The starting design is a 65-residue minibinder with three helices, set against a small secreted protein from a Sordariomycetes fungus. The structures and binding outcomes described here come from computational prediction, not measurement.

Target sequence: MISTILYILLLQAVAQVQGVPLNVTALSSRDGISVIQCWQLAAIPEEARSAMNYDLGEMEKASWSIIQPRTTVGEAWAPRFQLTMVLNGLIRVTSPAPVPNGSSSTPSPAAGSMAAGGPEVTHTAYLMPGTVVSSMVIAADTKAVSTIRGHFTEFPSDEPTVLVQIPFQGDRAPEHKVLYDGQCRSV

Starting design: DDDDDDERLAAYKAIFLEMAEDFTNPEELEEKFFDFLEEYVDDMTSSQFRELRKLFNELLAAFEQ

Computed backbone of the complex, before any changes:
Amino acid sequence: MISTILYILLLQAVAQVQGVPLNVTALSSRDGISVIQCWQLAAIPEEARSAMNYDLGEMEKASWSIIQPRTTVGEAWAPRFQLTMVLNGLIRVTSPAPVPNGSSSTPSPAAGSMAAGGPEVTHTAYLMPGTVVSSMVIAADTKAVSTIRGHFTEFPSDEPTVLVQIPFQGDRAPEHKVLYDGQCRSV
Amino acid sequence: DDDDDDERLAAYKAIFLEMAEDFTNPEELEEKFFDFLEEYVDDMTSSQFRELRKLFNELLAAFEQ
């Protein structure tokens, strides 16, 4: 029993020394089309005052946004490179389907060879308070970069969704590495 | 009214737990939770949603033990 407690305390100390990178879901752009990605930020974790701290960089004026329940915005773009934090409610964000070559009125079927993971991949992200990894998103798909298609935004909660939105100074996103397409997983 | 909400909440919990019953890692659990939201969130009240999110967080935390 005492050895177990000491072992647990030791594991926690080792984890804090190494630090864990910060991963944040992002709305980005690829070939003019908005995409959802998981970004690992370059911010170096720094342990202080009983917390692991991540410097997100310089910010501009924050805004407080209140969205009515059950609101569908539809196609949208980031107005600025900005951090968005969800304080109440829920955001459902969907990346668009890729633009098909030629006239695509007939989906290509067929013979089971294109089941999942084919070229028509969309992603949906659910952003909500009360989770470690899903309570904020970086919006970086401005109309200047997502010139063809934006993302799609819905607020499906039956209560207001409350956001704080803070543009990054210098009109650029934090340094990062793209880990994968889609919403960050909390692992 | 309150009884109906509790019955639907219990049904949602049962559905999510069945969807997630054979998960083997936290990523699979998260995928099941988002699949569940895609199917049901438009019909949930915010109170029901918060309870499902709480259940998800509890299950996720159990993996870290």

The binder lies on a surface of strands and loops. Its second helix runs from the target's Arg185, Ser186 and Val187 past Tyr126 to Arg70 and Arg92. Its third helix faces Leu90, the loop from Met128 to Thr131, and the acidic Asp158 and Glu159. Each variant is built from the working design, the best so far, and compared with it.

## Positions 33 and 53

The variant with phenylalanine 33 to isoleucine and arginine 53 to methionine is predicted to be the weaker binder. Both original residues rest on the target's Met128, and Arg53 also hydrogen-bonds to the Pro129 backbone. The variant cannot be placed on the target reliably, so its contacts are unknown and neither mutation can be singled out.

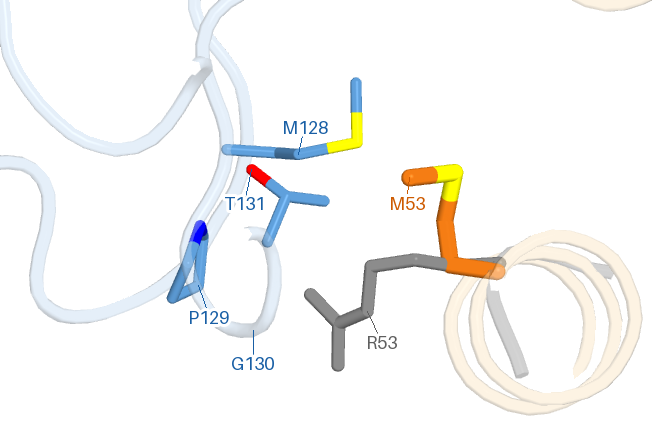
Arginine 53 to methionine, overlaid on the earlier pose near Met128, Pro129, Gly130 and Thr131, with the old side chain gray, the new one orange and target residues blue. Each close-up shows one of several predicted models, with close polar atoms joined by dashes; only those that persist from model to model count as bonds in the text.

## Position 31

Changing glutamate 31 to aspartate gives tighter predicted binding. The side chain shortens but keeps its charge, and both versions only graze the target's Arg185. Elsewhere, the binder's Arg53 loses contact with Thr131. These contacts do not explain the gain. Asp31 enters the working design.

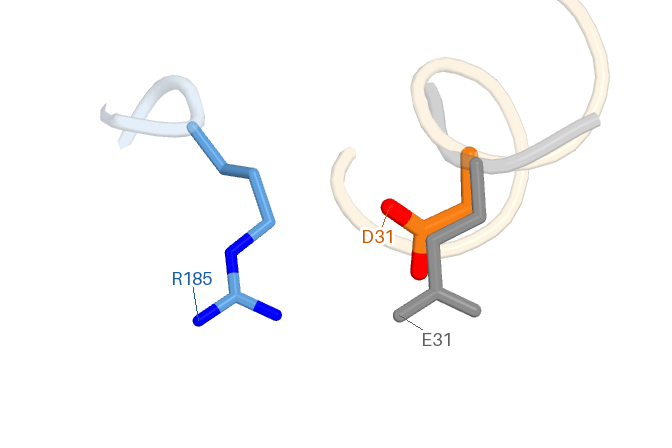
Glutamate 31 to aspartate, beside the target's Arg185.

## Position 46

For the binder carrying serine 46 to alanine, association is predicted to be favored. This third-helix residue gives up its side-chain hydrogen bond to the target's Asp158, but keeps its backbone bond there and its contact with Glu159. The hydroxyl appears dispensable, and alanine's preference for helices may help. Ala46 is retained.

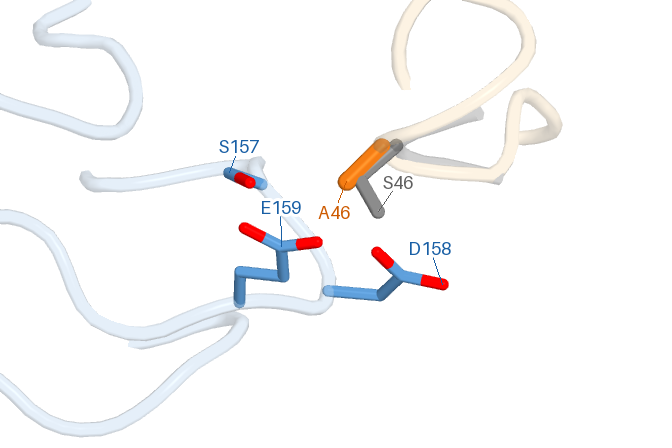
Serine 46 to alanine, with the target's Ser157, Asp158 and Glu159.

## Positions 31, 38 and 57

Together, aspartate 31 to alanine, glutamate 38 to glutamine and asparagine 57 to glutamine are predicted to be detrimental. In the current working design, Asp31 forms a salt bridge with the target's Arg185, which alanine cannot make. Gln38 still hydrogen-bonds to Tyr126 and adds a backbone bond, while Gln57 loses asparagine's bond to the Gly130 backbone. Either lost interaction could contribute.

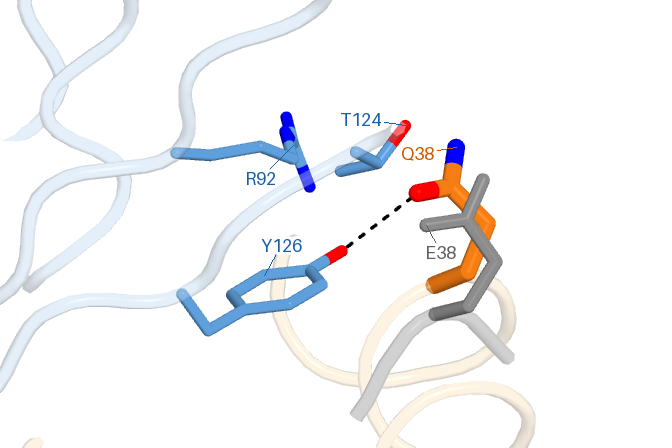
Glutamate 38 to glutamine, with the target's Arg92, Thr124 and Tyr126.

## Positions 34, 49 and 56

With phenylalanine 34 to valine, phenylalanine 49 to tyrosine and phenylalanine 56 to histidine, the modelled grip is about the same. Val34 keeps the target's Tyr126 but no longer reaches Gln183 or Arg185. Tyr49 stays on Leu90, trading contact with Met128 for hydrogen bonds to Ser157 and the Gly89 backbone. Position 56 remains outside the interface, and the binder's Glu27 replaces Glu30 at Ser186. Gains and losses may cancel, and the working design is unchanged.

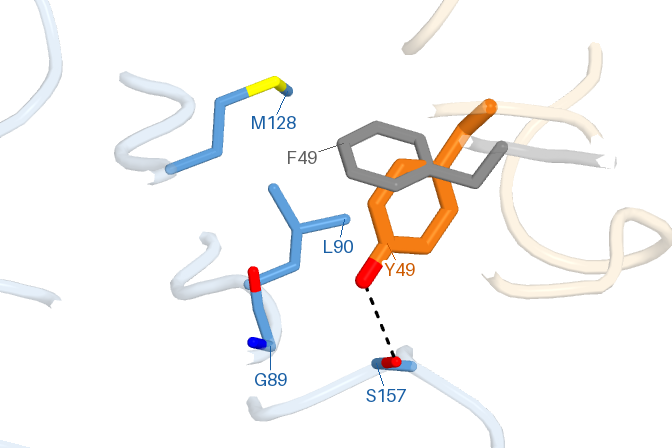
Phenylalanine 49 to tyrosine, among the target's Gly89, Leu90, Met128 and Ser157.

## Position 34

The phenylalanine 34 to lysine variant is predicted to be neither stronger nor weaker. Lysine also gives up the target's Gln183 and Arg185, but lies against Tyr126 and hydrogen-bonds to the Thr124 backbone. Since valine kept Tyr126 too, a nonpolar stretch of side chain may suffice here without a ring. Phe34 stays.

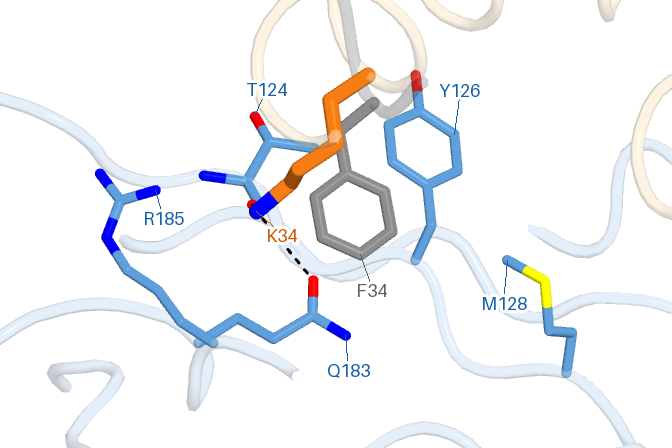
Phenylalanine 34 to lysine, with the target's Thr124, Tyr126, Met128, Gln183 and Arg185.

## Positions 38 and 45

Combining glutamate 38 to methionine with threonine 45 to lysine gives looser predicted binding. Met38 touches the target's Thr124 and bonds to Tyr126 through its backbone, but loses the side-chain hydrogen bond. In the binder's loop, position 45 only skims Arg70 and Asp158 before and after. Losing the carboxylate is a plausible cause, though it is not tested alone.

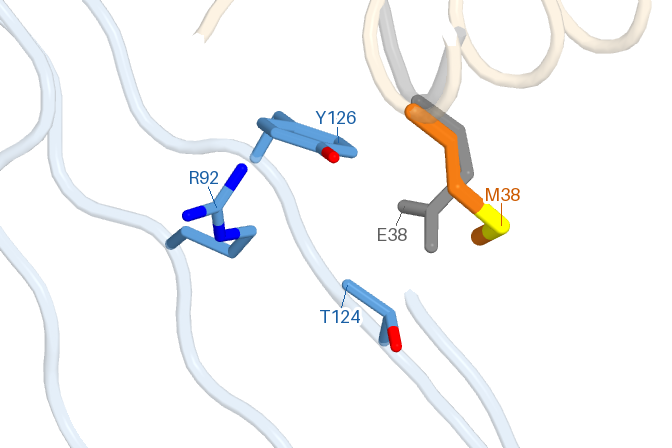
Glutamate 38 to methionine, near the target's Arg92, Thr124 and Tyr126.

## Position 50

With arginine 50 to serine, association is predicted to be strongly disfavored. Arg50 forms a salt bridge with the target's Glu159, which the short, neutral serine hardly reaches. Although Ala46 gains contact with Asp158, the binder's Glu38 and Arg53 lose their hydrogen bonds to Tyr126 and Pro129. The charge pair may therefore steady the wider interface.

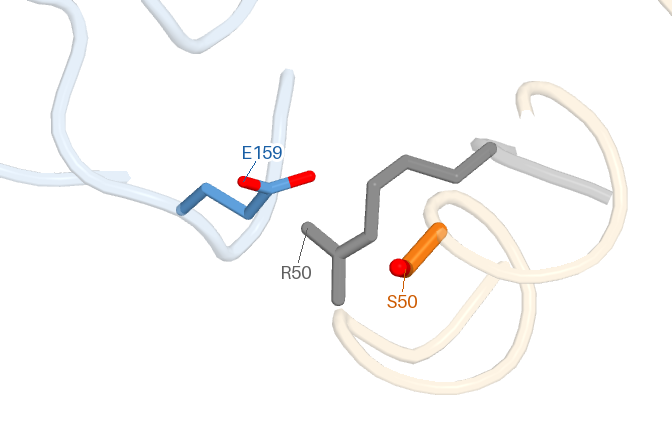
Arginine 50 to serine, opposite the target's Glu159.

## Positions 31 and 60

Aspartate 31 to methionine, paired with leucine 60 to histidine, is detrimental in the prediction. Met31 lies against the target's Arg185 but cannot pair with its charge. His60 hydrogen-bonds to Ser186, which leucine only brushed, while the binder's Ala46 loses its backbone bond to Asp158. The new contacts may not repay these losses.

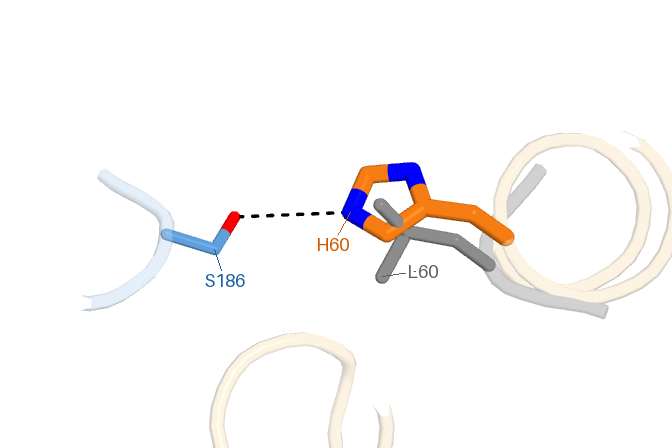
Leucine 60 to histidine, beside the target's Ser186.

## Positions 26 and 57

With proline 26 to methionine and asparagine 57 to leucine, the binder is expected to grip better. Met26 extends proline's contact with the target's Val187 to Ser186. Leu57 exchanges a hydrogen bond to Gly130 for packing against Gly130 and Thr131. The binder's Glu27 gains a backbone bond to Arg185 and Glu30 a salt bridge with it, while Ala46 and Arg53 lose hydrogen bonds to Asp158 and Pro129. Added nonpolar contact may explain the gain, but the mutations cannot be separated. Both are carried forward.

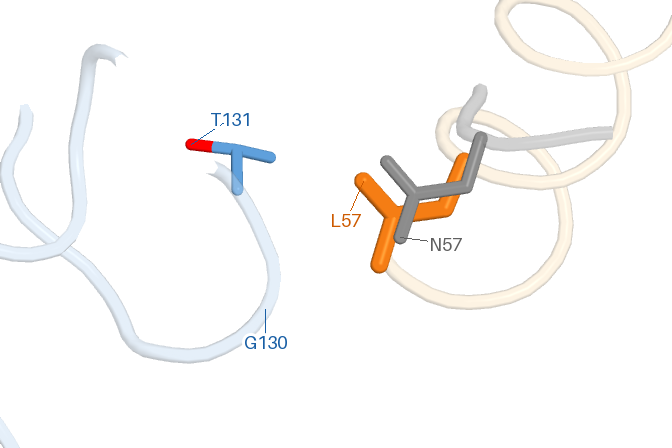
Asparagine 57 to leucine, with the target's Gly130 and Thr131.

## Positions 33 and 49

The variant with phenylalanine 33 to isoleucine and phenylalanine 49 to glycine is predicted to be far weaker. Both rings normally press on the target's Met128, and Phe49 also covers Leu90. No dependable bound structure emerges. Stripping this hydrophobic cluster probably matters, and glycine may also destabilize the third helix. Both variants containing Ile33 lose their defined pose, though neither isolates it.

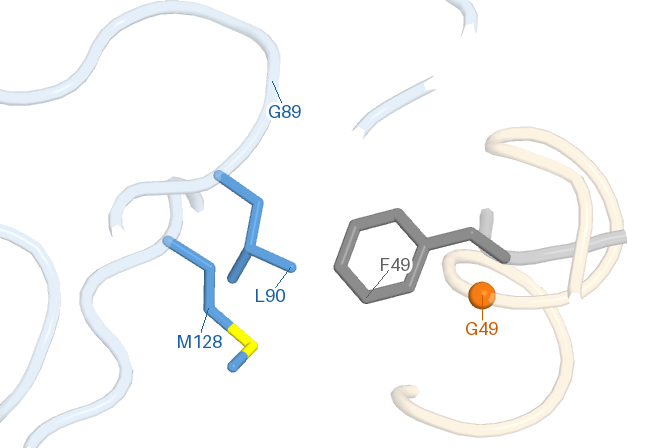
Phenylalanine 49 to glycine, with the target's Gly89, Leu90 and Met128.

## Position 50 revisited

Changing arginine 50 to tyrosine gives less tight binding in the model. Tyrosine replaces the salt bridge to the target's Glu159 with hydrogen bonds to Asn88 and the Gly89 backbone. The binder's Arg53 regains its bond to Pro129, while Leu57 leaves Gly130. Together with the serine result, this suggests that neutral hydrogen bonding does not fully replace positive charge here.

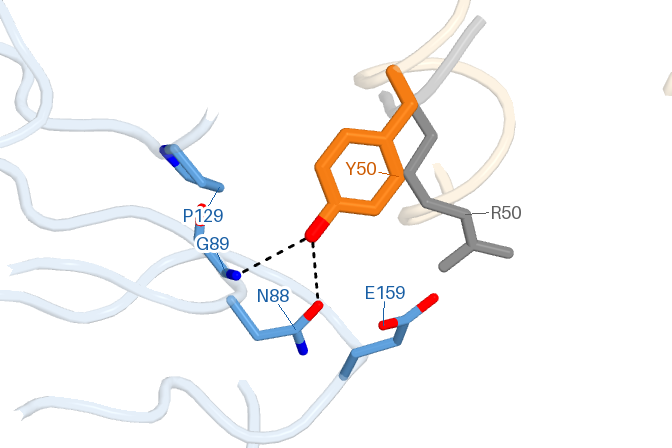
Arginine 50 to tyrosine, among the target's Asn88, Gly89, Pro129 and Glu159.

## Positions 38, 50 and 53

For the binder carrying glutamate 38 to aspartate, arginine 50 to lysine and arginine 53 to lysine, association is computed to be favored. Every charge is conserved. Asp38 keeps the hydrogen bond to the target's Tyr126, adding packing and a backbone bond. Lys50 preserves the Glu159 salt bridge, and Lys53 stays on Met128 while restoring the bond to the Pro129 backbone. The binder's Glu27 and Glu30 lose their recent bonds to Arg185, and Leu57 leaves Gly130. The smaller side chains may fit more closely, though no single one can be credited. All three join the working design.

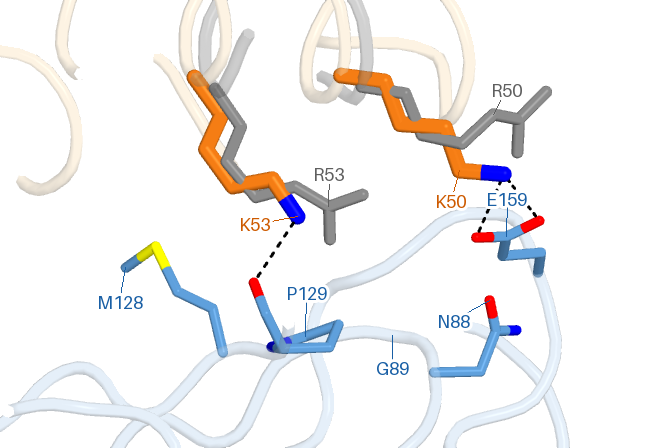
Arginine 50 to lysine and arginine 53 to lysine, with the target's Asn88, Gly89, Met128, Pro129 and Glu159.

## Positions 30 and 31

Glutamate 30 to glutamine with aspartate 31 to glycine is predicted to harm binding. Glu30 lies against the target's Arg185 and hydrogen-bonds to the side chain and backbone of Ser186, whereas Gln30 bonds to the Cys184 backbone instead. Gly31 loses the Arg185 salt bridge. The binder's Met26 and Leu57 also lose their contacts, suggesting that the acidic pair helps seat this end of the binder.

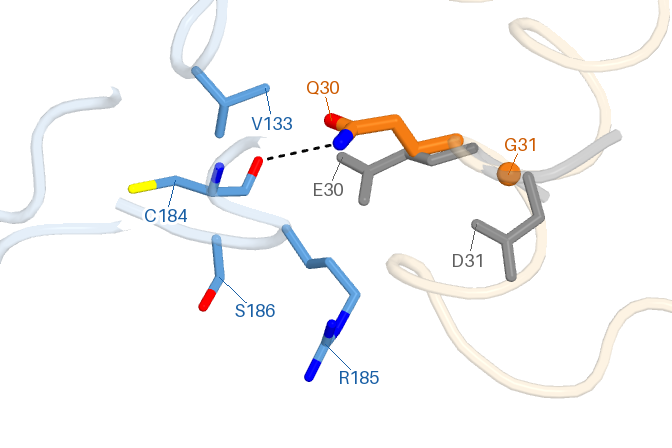
Glutamate 30 to glutamine and aspartate 31 to glycine, near the target's Val133, Cys184, Arg185 and Ser186.

## Position 16

With phenylalanine 16 to leucine, the predicted grip worsens. Neither residue makes lasting contact with the target from this first-helix position, yet the interface shifts. The binder's Met26 leaves Val187, Leu57 leaves Thr131 and Glu30 loses a bond to Ser186, while Glu30 and Leu60 gain contacts with Val187. The smaller side chain may alter how the helices support one another.

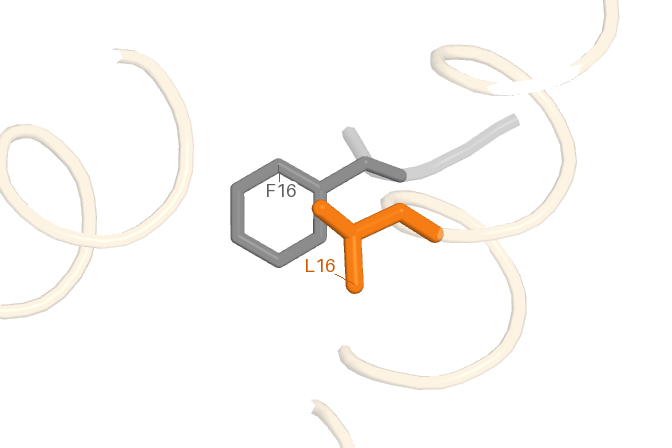
Phenylalanine 16 to leucine, with no target residue close enough to draw.

## Positions 2, 4 and 52

The variant with aspartate 2 to glutamate, aspartate 4 to glutamate and leucine 52 to valine is predicted to be neither stronger nor weaker. These conservative mutations, in the first and third helices, make no persistent contact with the target before or after. They are not carried forward.

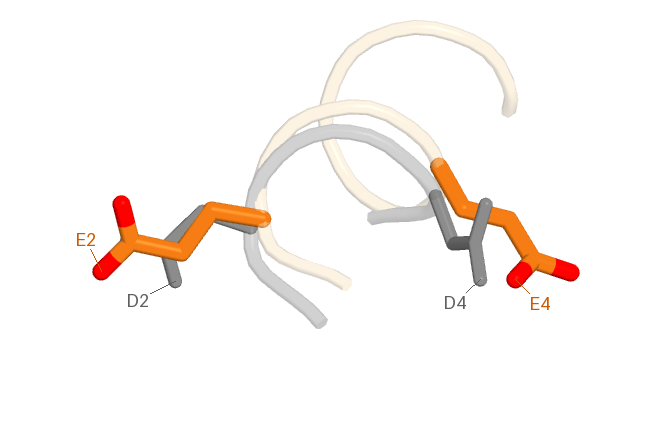
Aspartate 2 to glutamate and aspartate 4 to glutamate, with no target residue near enough to show.

## Positions 31, 33 and 42

Combining aspartate 31 to glutamate, phenylalanine 33 to tyrosine and aspartate 42 to glutamate gives much looser predicted binding. Glu31 loses the salt bridge to the target's Arg185, and Tyr33 stays on Met128 but brings a polar hydroxyl. Glu42 keeps its backbone bond to Arg70 and salt bridge with Arg92, yet comes close to the like-charged Glu154. The binder's Leu57 also leaves Thr131. Repulsion, the lost charge pair and the added hydroxyl could each contribute.

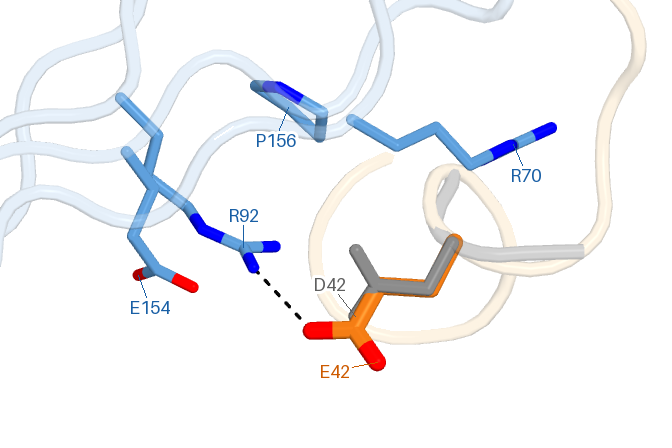
Aspartate 42 to glutamate, with the target's Arg70, Arg92, Glu154 and Pro156.

## The final design

The best design overall carries Met26, Asp31, Asp38, Ala46, Lys50, Lys53 and Leu57. It is predicted to bind far better than the starting design, with a confidently modelled interface.

Final design: DDDDDDERLAAYKAIFLEMAEDFTNMEELEDKFFDFLDEYVDDMTASQFKELKKLFLELLAAFEQ

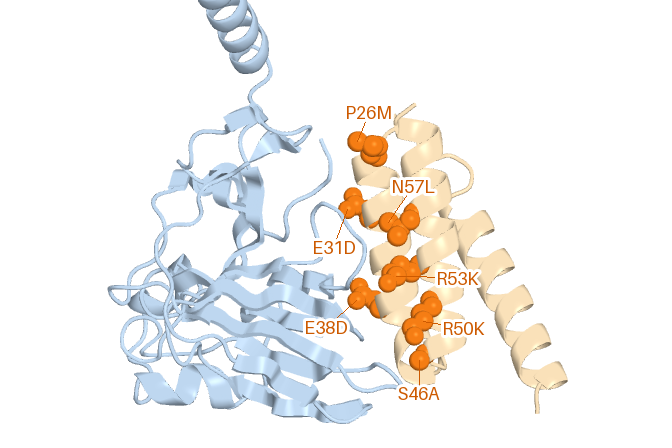
The final complex, with the target pale blue, the binder pale orange and side chains that differ from the start as orange spheres.

## What the target asks of a binder

The predictions favor a hydrophobic center surrounded by matched charges. The binder's Phe33 and Phe49 cover the target's Met128 and Leu90, while Phe34, Leu37 and Asp38 meet Tyr126. Position 34 tolerates lysine. The clearest single requirement is a positive side chain at 50, opposite Glu159, with another at 53 lying along Met128 and bonding to the Pro129 backbone.

On the second helix, the favored design places Glu30 at the target's Ser186 and short aspartates at 31 and 42, facing Arg185 and Arg92. Alanine suits position 46, and Met26 and Leu57 together supply nonpolar contact at the edge.

The predictions argue against removing the charge at 50 or replacing Phe16 with leucine, even though the latter lies away from the target. On evidence from combined mutations only, they also disfavor shrinking the central aromatic residues, neutralizing positions 30, 31 or 38, and lengthening Asp42 toward the target's Glu154.